# Shaping a nanobody against an Arcadin 1 domain-containing protein

A phenylalanine stands out from one helix of the target, an Arcadin 1 domain-containing protein from Thermoprotei. In the starting model, side chains from two loops of a nanobody binder gathered around its ring.

Target sequence: MSSSQPSYKVEFEGKAKIGEIMGGFVPIQLKPEDLSSPLSFQMALSRIYEELMRSLNQGPTKKYVAEVKFTDSLGNPVVVGVDFGQNIPPLSNKEVKVKITIEFYDEE

Starting nanobody: QVQLQESGGGLVQAGGSLRLSCVASGRISSRNLDVWFRQAPGKERKFVAAIFKDFTGYAESVKGRFTISRDNAKNTVHLQMNSLKPEDTAVYYCHSIDLDSQMAYWGKGTQVTVSS

This is the structural model for those sequences.
């Protein structure tokens, strides 16, 4: 049990699709500046190259995943991928309701 | 679930051309980074080309000879390979990364063999 109470807590309700993929989680991002020119995009590919190759060397493997969708407090849609690895979630339905809870602890 | 299937490989003489296709079935995202990579027998996997929206990038070894493109209506990514060389011999794989969910997907690969 970590701390007894968070400094700030937010909750959202959403839906998730549970499924299987030949793949996995790859924390790669492109910034708006990466899409300002062909040269910028080529430089972005160089920047993410090691993470991309790490992903390629790990797979492909069969994994259980969820695509989680919810709406933030401003009404913006949010989509998050969750990787369960080889552990199948003990759920009867492939589309389920989810609660997303974020607890913040004002600590370093 | 998203599944990727490559096609278009085969045996071709040096100097020839092939066109590979990667068809995605299942969920479609507008923010996918689609990548071709290849692996020769006993070698490490190597990046070939990538496409995101209208932006493309290439490995130096294929620049000017290969062209990556995407047909959004058919959910298909293509790799046009011209002026093929024996060193292009490899299994070619497509790879797709949904940049919103950060989930990546692999194809099963298609063999390209370039004879001298």
């Amino acid at each position: 049990m970590s701390s007894s109470q968070p400094s700030y807590k937010v909750e959202f309700e959403g839906k998730a699709k549970i499924g299987e993929i030949m793949g996995g989680f790859v924390p790669i991002q492109l910034k708006p500046e990466d899409l300002s020119s062909p040269l910028s995009f080529q430089m972005a590919l160089s920047r993410i190259y090691e993470e991309l190759m790490r992903s390629l060397n790990q797979g492909p493997t069969k994994k259980y995943v969820a695509e989680v969708k919810f709406t933030d407090s401003l009404g913006n849609p949010v989509v998050v991928g969750v990787d369960f690895g080889q552990n199948i979630p003990p759920l009867s339905n492939k589309e389920v309701k989810v609660k997303i809870t974020i607890e913040f602890y004002d600590e370093e | 679930q998203v599944q990727l299937q490559e096609s278009g490989g085969g045996l071709v003489q040096a100097g020839g051309s092939l066109r590979l296709s990667c068809v995605a079935s299942g969920r479609i995202s507008s923010r996918n980074l689609d990548v071709w990579f290849r692996q020769a027998p006993g070698k490490e996997r190597k990046f070939v080309a990538a496409i995101f929206k209208d932006f493309t990038g290439y490995a130096e070894s294929v620049k000017g000879r290969f062209t990556i493109s995407r047909d959004n209506a058919k959910n298909t990514v293509h790799l046009q390979m011209n002026s093929l060389k024996p060193e292009d011999t490899a299994v070619y794989y497509c790879h797709s990364i949904d940049l919103d969910s950060q989930m990546a997907y692999w194809g099963k690969g298609t063999q390209v063999t370039v004879s001298s």

Residues are numbered sequentially along each chain, without an antibody numbering scheme. All structures and effects described here were computed, and none was confirmed by experiment.

That phenylalanine, target F41, met the binder's CDR1 and CDR2. The binder's framework lay against target Y49, L52 and L56, while CDR3 formed backbone hydrogen bonds along the target's M22–V26 stretch. Each variant was built on, and compared with, the best design so far, called the template. Substitutions always refer to the binder.

## 1. Positions 33, 58, 100 and 102

Following L33→R + Y58→A + D100→E + Q102→P, the binder was predicted to bind far less tightly. No reliable pose emerged, so any explanation is inferred from the template. Arginine brought a charge to where leucine had met target F41. Proline, lacking an amide hydrogen, may have disturbed the backbone pairing of position 102 with target V26.

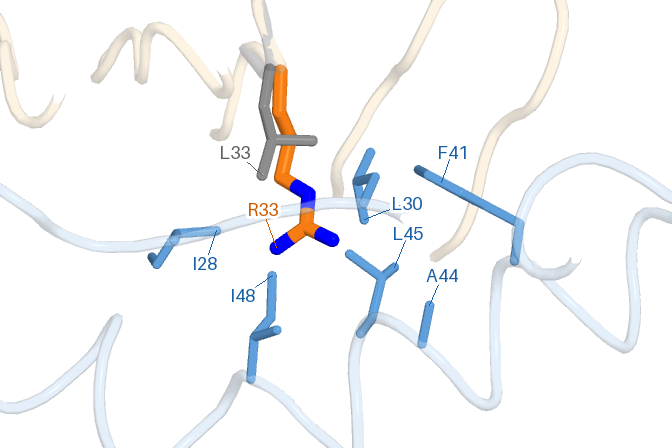
L33→R, overlaid on the template's pose near target L30, F41 and I48, with the old side chain gray, the new one orange and target residues blue. In every panel, a dashed line is a polar contact in that particular model; the discussion ignores those that don't recur across predictions.

## 2. Positions 57, 58 and 103

Taken together, G57→V + Y58→H + M103→K appeared to disfavor binding in the prediction. The model could not place the variant with confidence. M103 had rested on target F25 and V65, a nonpolar surface probably ill suited to lysine, and valine added bulk where G57 had grazed the F41 helix.

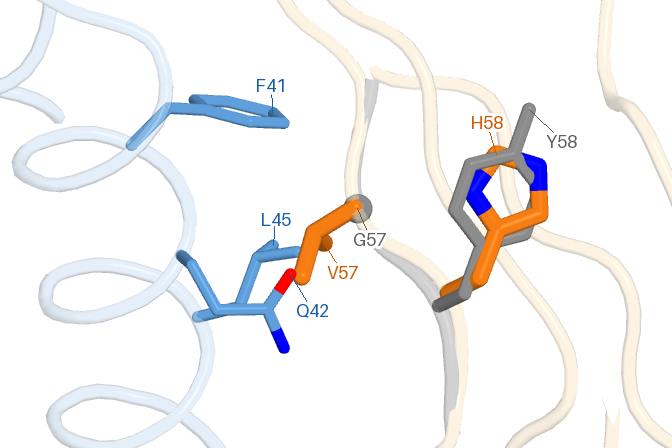
G57→V + Y58→H, overlaid on the template's pose beside target F41, Q42 and L45.

## 3. Positions 33, 101, 102 and 105

With L33→M + S101→R + Q102→L + Y105→K in place, the modelled binder plausibly bound worse. Its position was uncertain. Leucine could not reproduce the side-chain hydrogen bond from Q102 to the backbone of target I28, and lysine replaced a ring that had covered target I21. Either loss might have contributed.

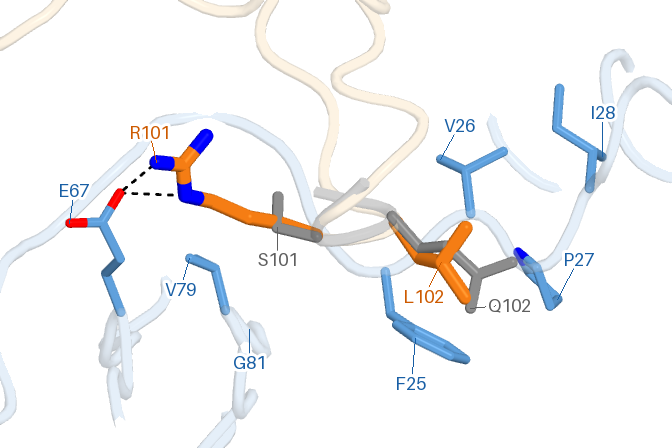
Q102→L + S101→R near target F25, V26, I28 and G81.

## 4. Positions 33, 99 and 102

Owing to L33→F + L99→A + Q102→T, the predicted complex weakened. No dependable arrangement was found. Alanine offered less surface than L99 had presented to target I28 and L30, while the new ring at position 33 may have crowded target F41.

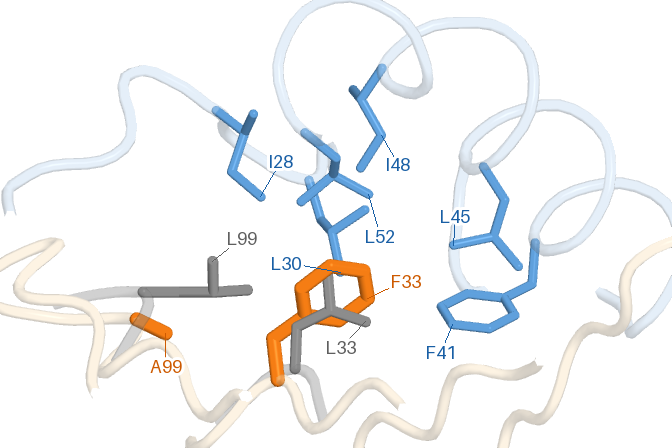
L33→F + L99→A among target I28, L30 and F41.

## 5. Positions 31, 33 and 57

R31→P + L33→P + G57→R was expected to weaken binding greatly. The pose was unresolved. R31 had only brushed target L30, but two prolines could have reshaped CDR1 and spoiled its contact with target F41. In CDR2, arginine put a long, charged chain where glycine had needed almost no room.

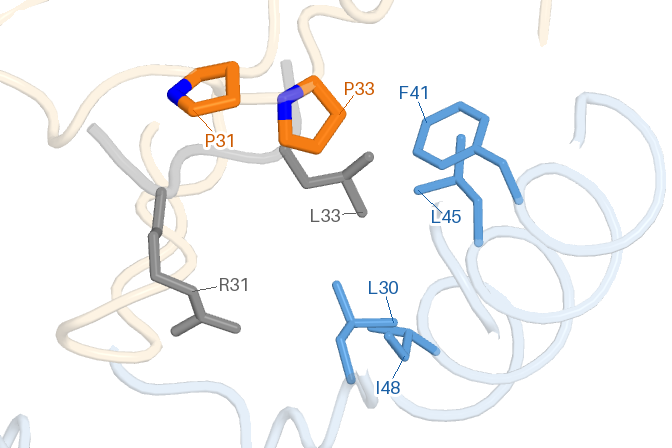
L33→P + R31→P beside target L30 and F41.

## 6. Positions 27, 56, 99 and 105

Against the template, R27→G + T56→N + L99→F + Y105→K was the weaker predicted binder. It lacked a trustworthy pose. R27 and T56 had made little or no target contact, which left likelier causes in CDR3: a rigid ring beside target I28 and L30, and again a lysine facing target I21.

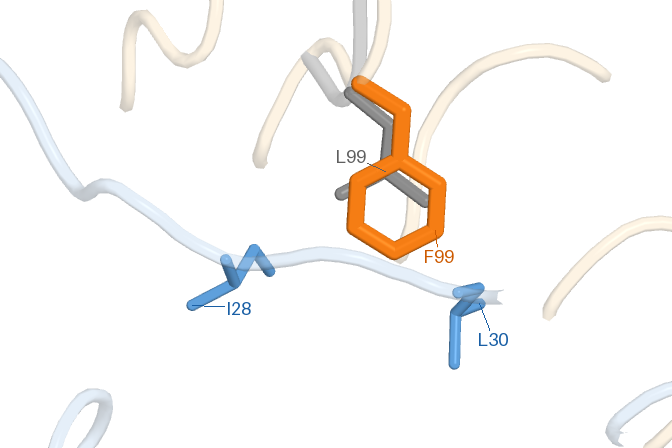
L99→F next to target I28 and L30.

## 7. Positions 27, 33, 57 and 99

After R27→Q + L33→F + G57→R + L99→V, binding was predicted to loosen. Placement was again unreliable. Both L33→F and G57→R had occurred in earlier unfavorable variants, consistent with limited space around target F41. Valine also shortened the side chain facing target I28 and L30.

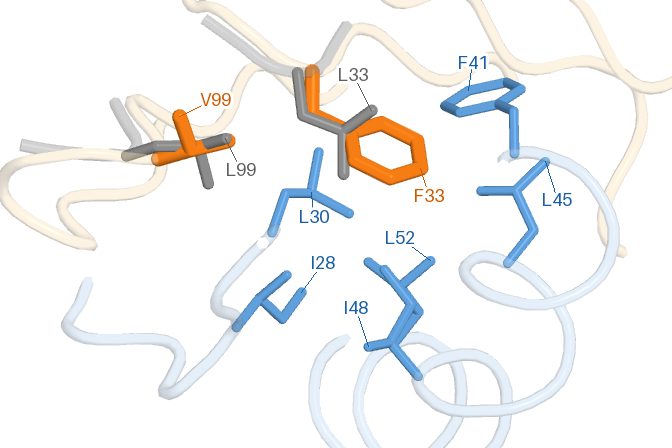
L33→F + L99→V near target I28, L30 and F41.

## 8. Positions 52, 55, 56 and 57

As a set, F52→N + F55→T + T56→R + G57→Q appeared to disfavor computed binding strongly. No convincing complex formed. The two CDR2 phenylalanines had covered target L35 and F41, and making the whole segment polar probably left that hydrophobic patch without a suitable partner.

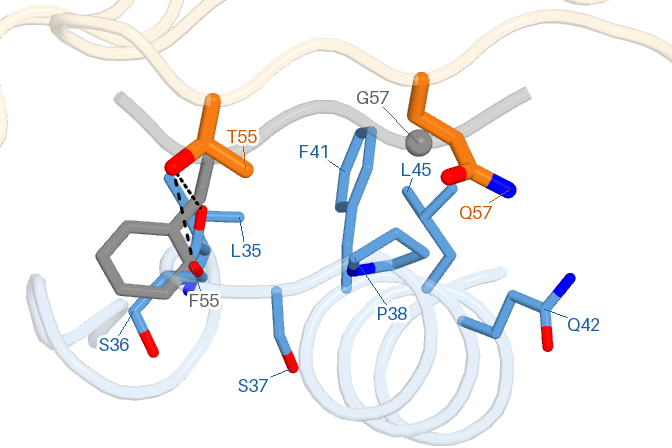
F55→T + G57→Q facing target L35, P38, F41 and Q42.

## 9. Positions 56, 58, 97 and 99

Carrying T56→H + Y58→I + I97→F + L99→F, the binder plausibly bound worse, according to the model. Its orientation remained doubtful. I97 and L99 both lay near target I28, so enlarging them together may have overfilled that space. The fate of the backbone hydrogen bond from Y58 to target Q42 was unknown.

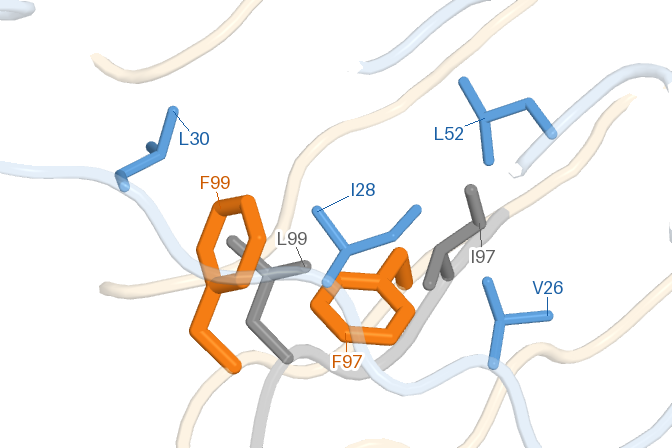
L99→F + I97→F near target I28, L30 and L52.

## 10. Positions 28, 100 and 101

With I28→F + D100→W + S101→T, the predicted complex strengthened. Tryptophan lay against target V79, which aspartate had scarcely reached. T101 rested on target V80 and G81, replacing serine's backbone hydrogen bond to G81. F28, like its predecessor, made no persistent contact.

Elsewhere, binder R31 formed a salt bridge with target E67 and binder I97 settled against target I28, although framework R45 and W106 lost contacts with target G59 and M22, respectively. Better nonpolar coverage of the V79 strand was a reasonable explanation, but no substitution was isolated. This variant became the template.

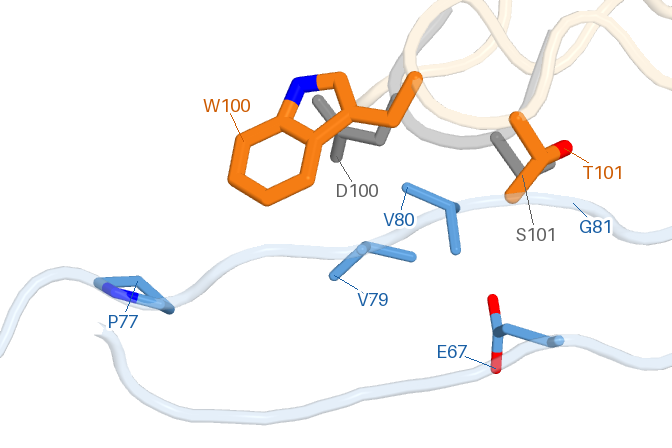
S101→T + D100→W along target V79, V80 and G81.

## 11. Positions 50, 101 and 104

A50→L + T101→S + A104→Y was expected to weaken binding sharply. The variant could not be positioned reliably. Both alanines had sat directly against the target, A50 on L45 and A104 on V26, so larger residues may have forced the surfaces apart. Serine also gave up threonine's methyl group near target V80 and G81.

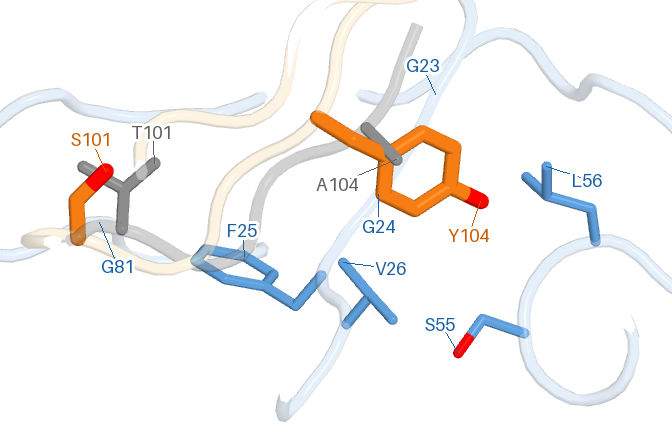
A104→Y + T101→S near target G24, V26 and G81.

## 12. Positions 52, 57, 58 and 102

Relative to the template, F52→Y + G57→L + Y58→L + Q102→L was predicted to bind much more weakly. No firm pose was obtained. Possible costs included a hydroxyl among target L30, L35 and F41, added bulk at position 57, and loss of glutamine's hydrogen bond to target I28.

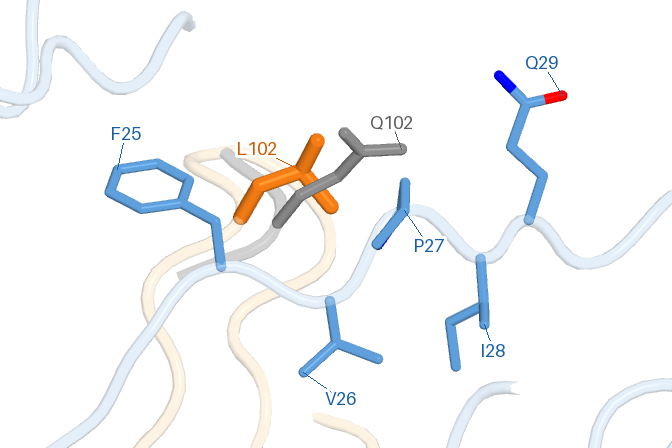
Q102→L, overlaid on the template's pose beside target V26, P27 and I28.

## 13. Positions 55, 99, 102 and 104

Following F55→K + L99→S + Q102→N + A104→G, the binder was predicted to hold the target far less tightly. K55 kept phenylalanine's contacts, but S99 let go of target I28 and L30. N102 touched target F25 and V26 while losing P27 and the hydrogen bond to I28, and G104 lost its side-chain contact with target V26.

The backbone hydrogen bonds to target G24 and V26 survived, suggesting that they were insufficient once the surrounding CDR3 side chains had been trimmed.

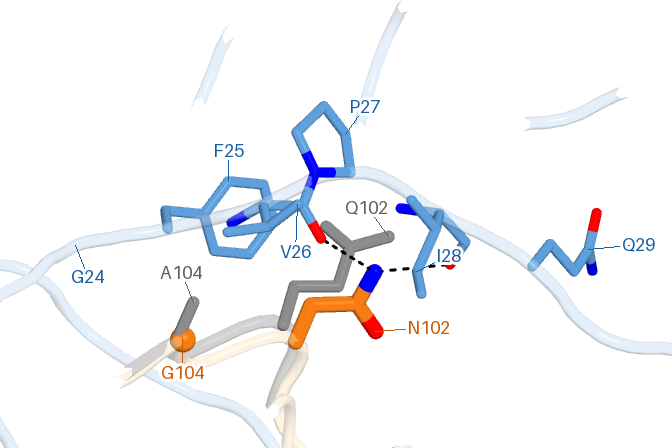
Q102→N + A104→G along target G24, F25, V26 and P27.

## 14. Positions 50, 51, 98 and 101

In combination, A50→R + I51→V + D98→N + T101→A appeared highly unfavorable to predicted binding. The binding mode was unresolved. Asparagine removed a negative charge near target E67, but any benefit was masked, perhaps by the large, charged arginine facing target L45. I51 had been peripheral, and A101 offered less surface to target V80 and G81.

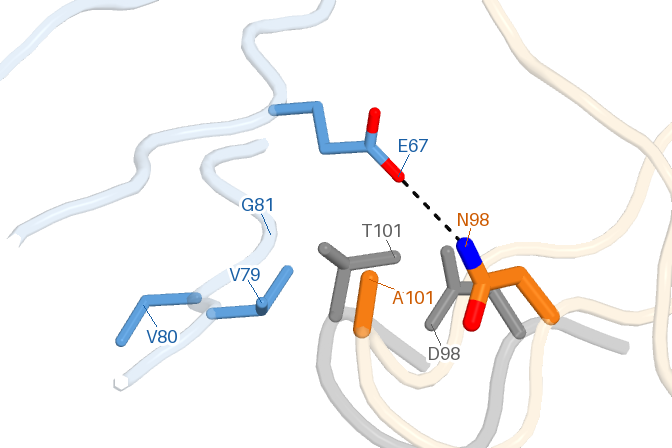
T101→A + D98→N near target E67, V80 and G81.

## 15. Positions 52, 55, 99 and 103

With F52→A + F55→M + L99→T + M103→F in place, the modelled binder plausibly bound better. F103 kept methionine's contacts with target F25 and V65 and extended to I21, A66 and G81, suggesting that a broad ring suited this nonpolar surface. Flexible M55 retained the old contacts and added target P38.

The smaller residues gave up ground: A52 kept only target F41, and T99 only target L30. Binder L33 now also reached target L30, while T101 exchanged target V80 for E67 and Y58 lost its hydrogen bond to target Q42. Credit could not be divided among the substitutions, and all four passed into the new template.

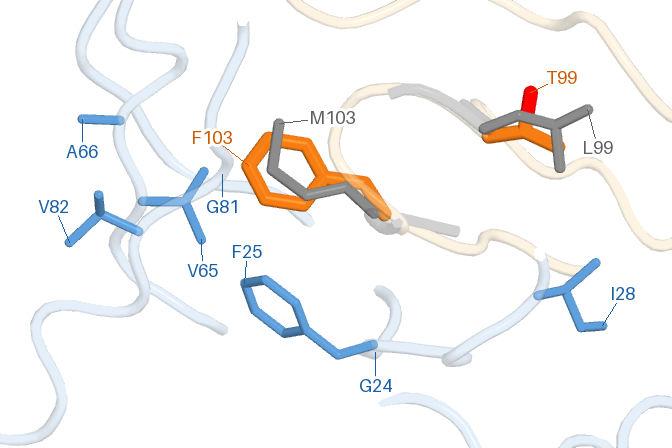
M103→F + L99→T near target F25, I28, V65 and A66.

## 16. Positions 33, 56 and 57

Owing to L33→R + T56→Y + G57→R, the computed complex weakened greatly. No credible pose was found. L33 had bridged target L30 and F41, where an arginine would probably be costly to bury. The two CDR2 substitutions added considerable bulk beside the same target phenylalanine.

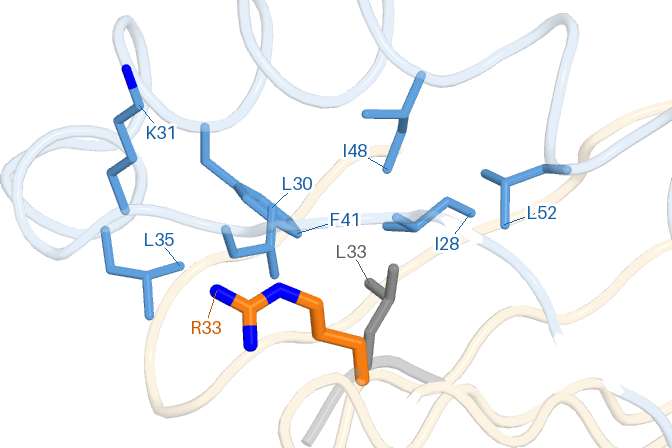
L33→R, overlaid on the template's pose among target L30, L35 and F41.

## 17. Positions 53, 55, 98 and 102

K53→G + M55→Q + D98→S + Q102→G was expected to weaken binding. Q55 kept methionine's contacts and added a hydrogen bond to the backbone of target L35, and S98 removed the like-charge pairing with target E67. However, G53 lost a slight touch on target L35, G102 lost target P27, and binder A104 left target V26. The contacts did not clearly explain the outcome, though two new glycines may have loosened the loops.

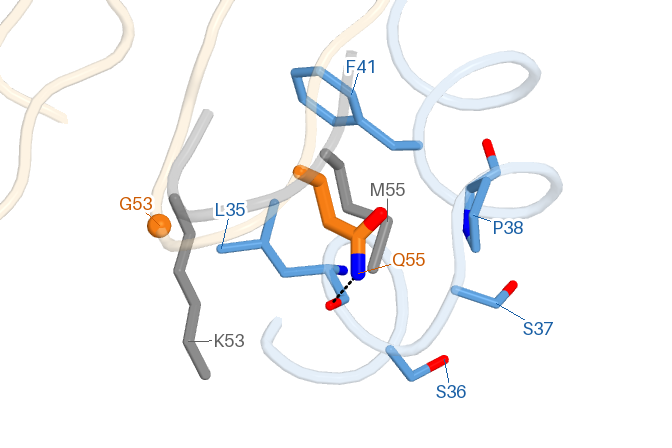
M55→Q + K53→G beside target L35, S37, P38 and F41.

## 18. Positions 33, 101 and 102

Compared with the template, L33→Y + T101→W + Q102→W was a much weaker predicted binder. Y33 traded target F41 for I48, and binder T99 lost target L30. W102 added target F25 and Q29, while W101 spread over target I21, V65 and A66. Binder F103 left target V65 and gained M22–G24. The large rings made new contacts, but apparently by displacing well-placed neighbors.

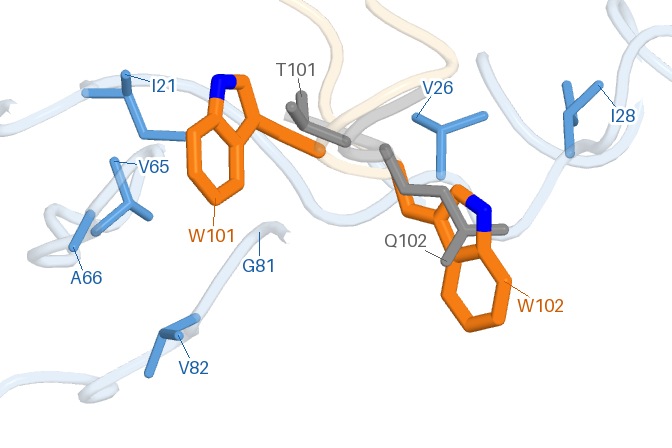
Q102→W + T101→W near target I21, V26, V65 and A66.

## 19. Positions 27, 28 and 103

After R27→V + F28→P + F103→V, predicted binding fell steeply. In the current template, CDR1 had come to engage the target: R27 hydrogen-bonded with target K17, I18 and K94, and F28 covered target K17–G19, I21 and V65. Neither replacement held a lasting contact. V103 only skimmed target I21 and G24, and binder W100 lost target V79. Removing both rings probably uncovered the patch they had shared.

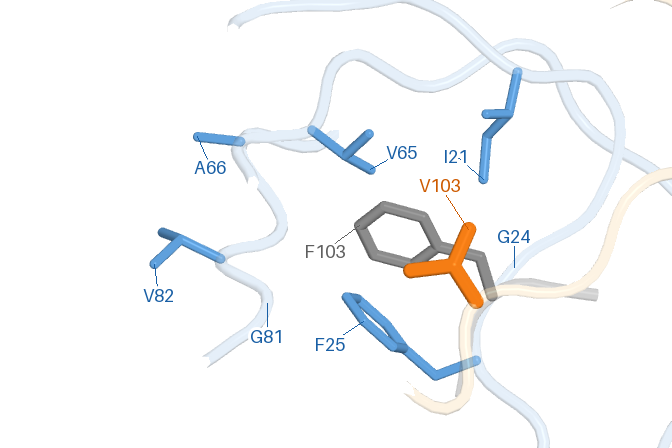
F103→V facing target I21, F25, V65 and A66.

## What the predictions favor

The best design was variant 15, carrying I28→F + F52→A + F55→M + L99→T + D100→W + S101→T + M103→F. It was predicted to bind far better than the start, with moderate confidence in the interface.

Final nanobody: QVQLQESGGGLVQAGGSLRLSCVASGRFSSRNLDVWFRQAPGKERKFVAAIAKDMTGYAESVKGRFTISRDNAKNTVHLQMNSLKPEDTAVYYCHSIDTWTQFAYWGKGTQVTVSS

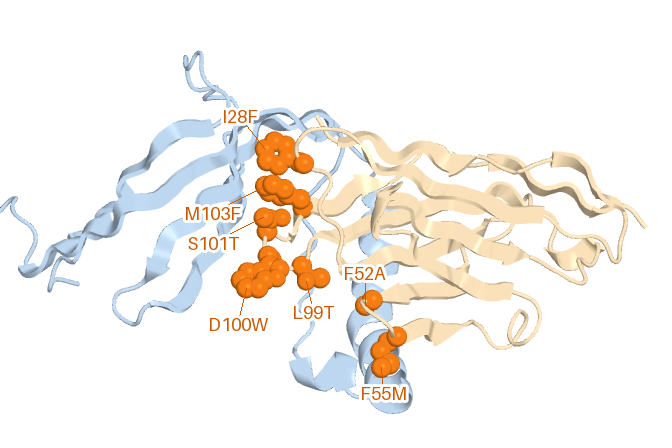
The whole final complex, with the target pale blue, the binder pale orange and side chains that differ from the start as orange spheres.

Because substitutions always came in groups, the preferences at individual positions remained inferences. On the target's strands, the predictions favored aromatic cover: binder F28 and F103 over target I21 and V65, and binder W100 on target V79, with a compact T101 alongside. Binder Q102 and A104 held the backbone pairing with target V26 and G24, Y105 covered target I21, and R27 supplied hydrogen bonds at the edge.

Around target F41, the predictions favored nonpolar residues of modest size, namely binder L33, A50, A52 and M55, with glycine kept at 57. Binder T99 sufficed beside target L30. The framework residues F37, R45, F47 and W106 covered target Y49 and L56 but were never varied.

The models argued against charge or added bulk at binder positions 33, 50 and 57, lysine at 103 or 105, prolines in CDR1, and wholesale trimming or enlargement of the CDR3 side chains. Removing the like charge between binder D98 and target E67 never rescued a variant. Overall, the predictions favored a close nonpolar fit that left the CDR3 backbone pairing intact.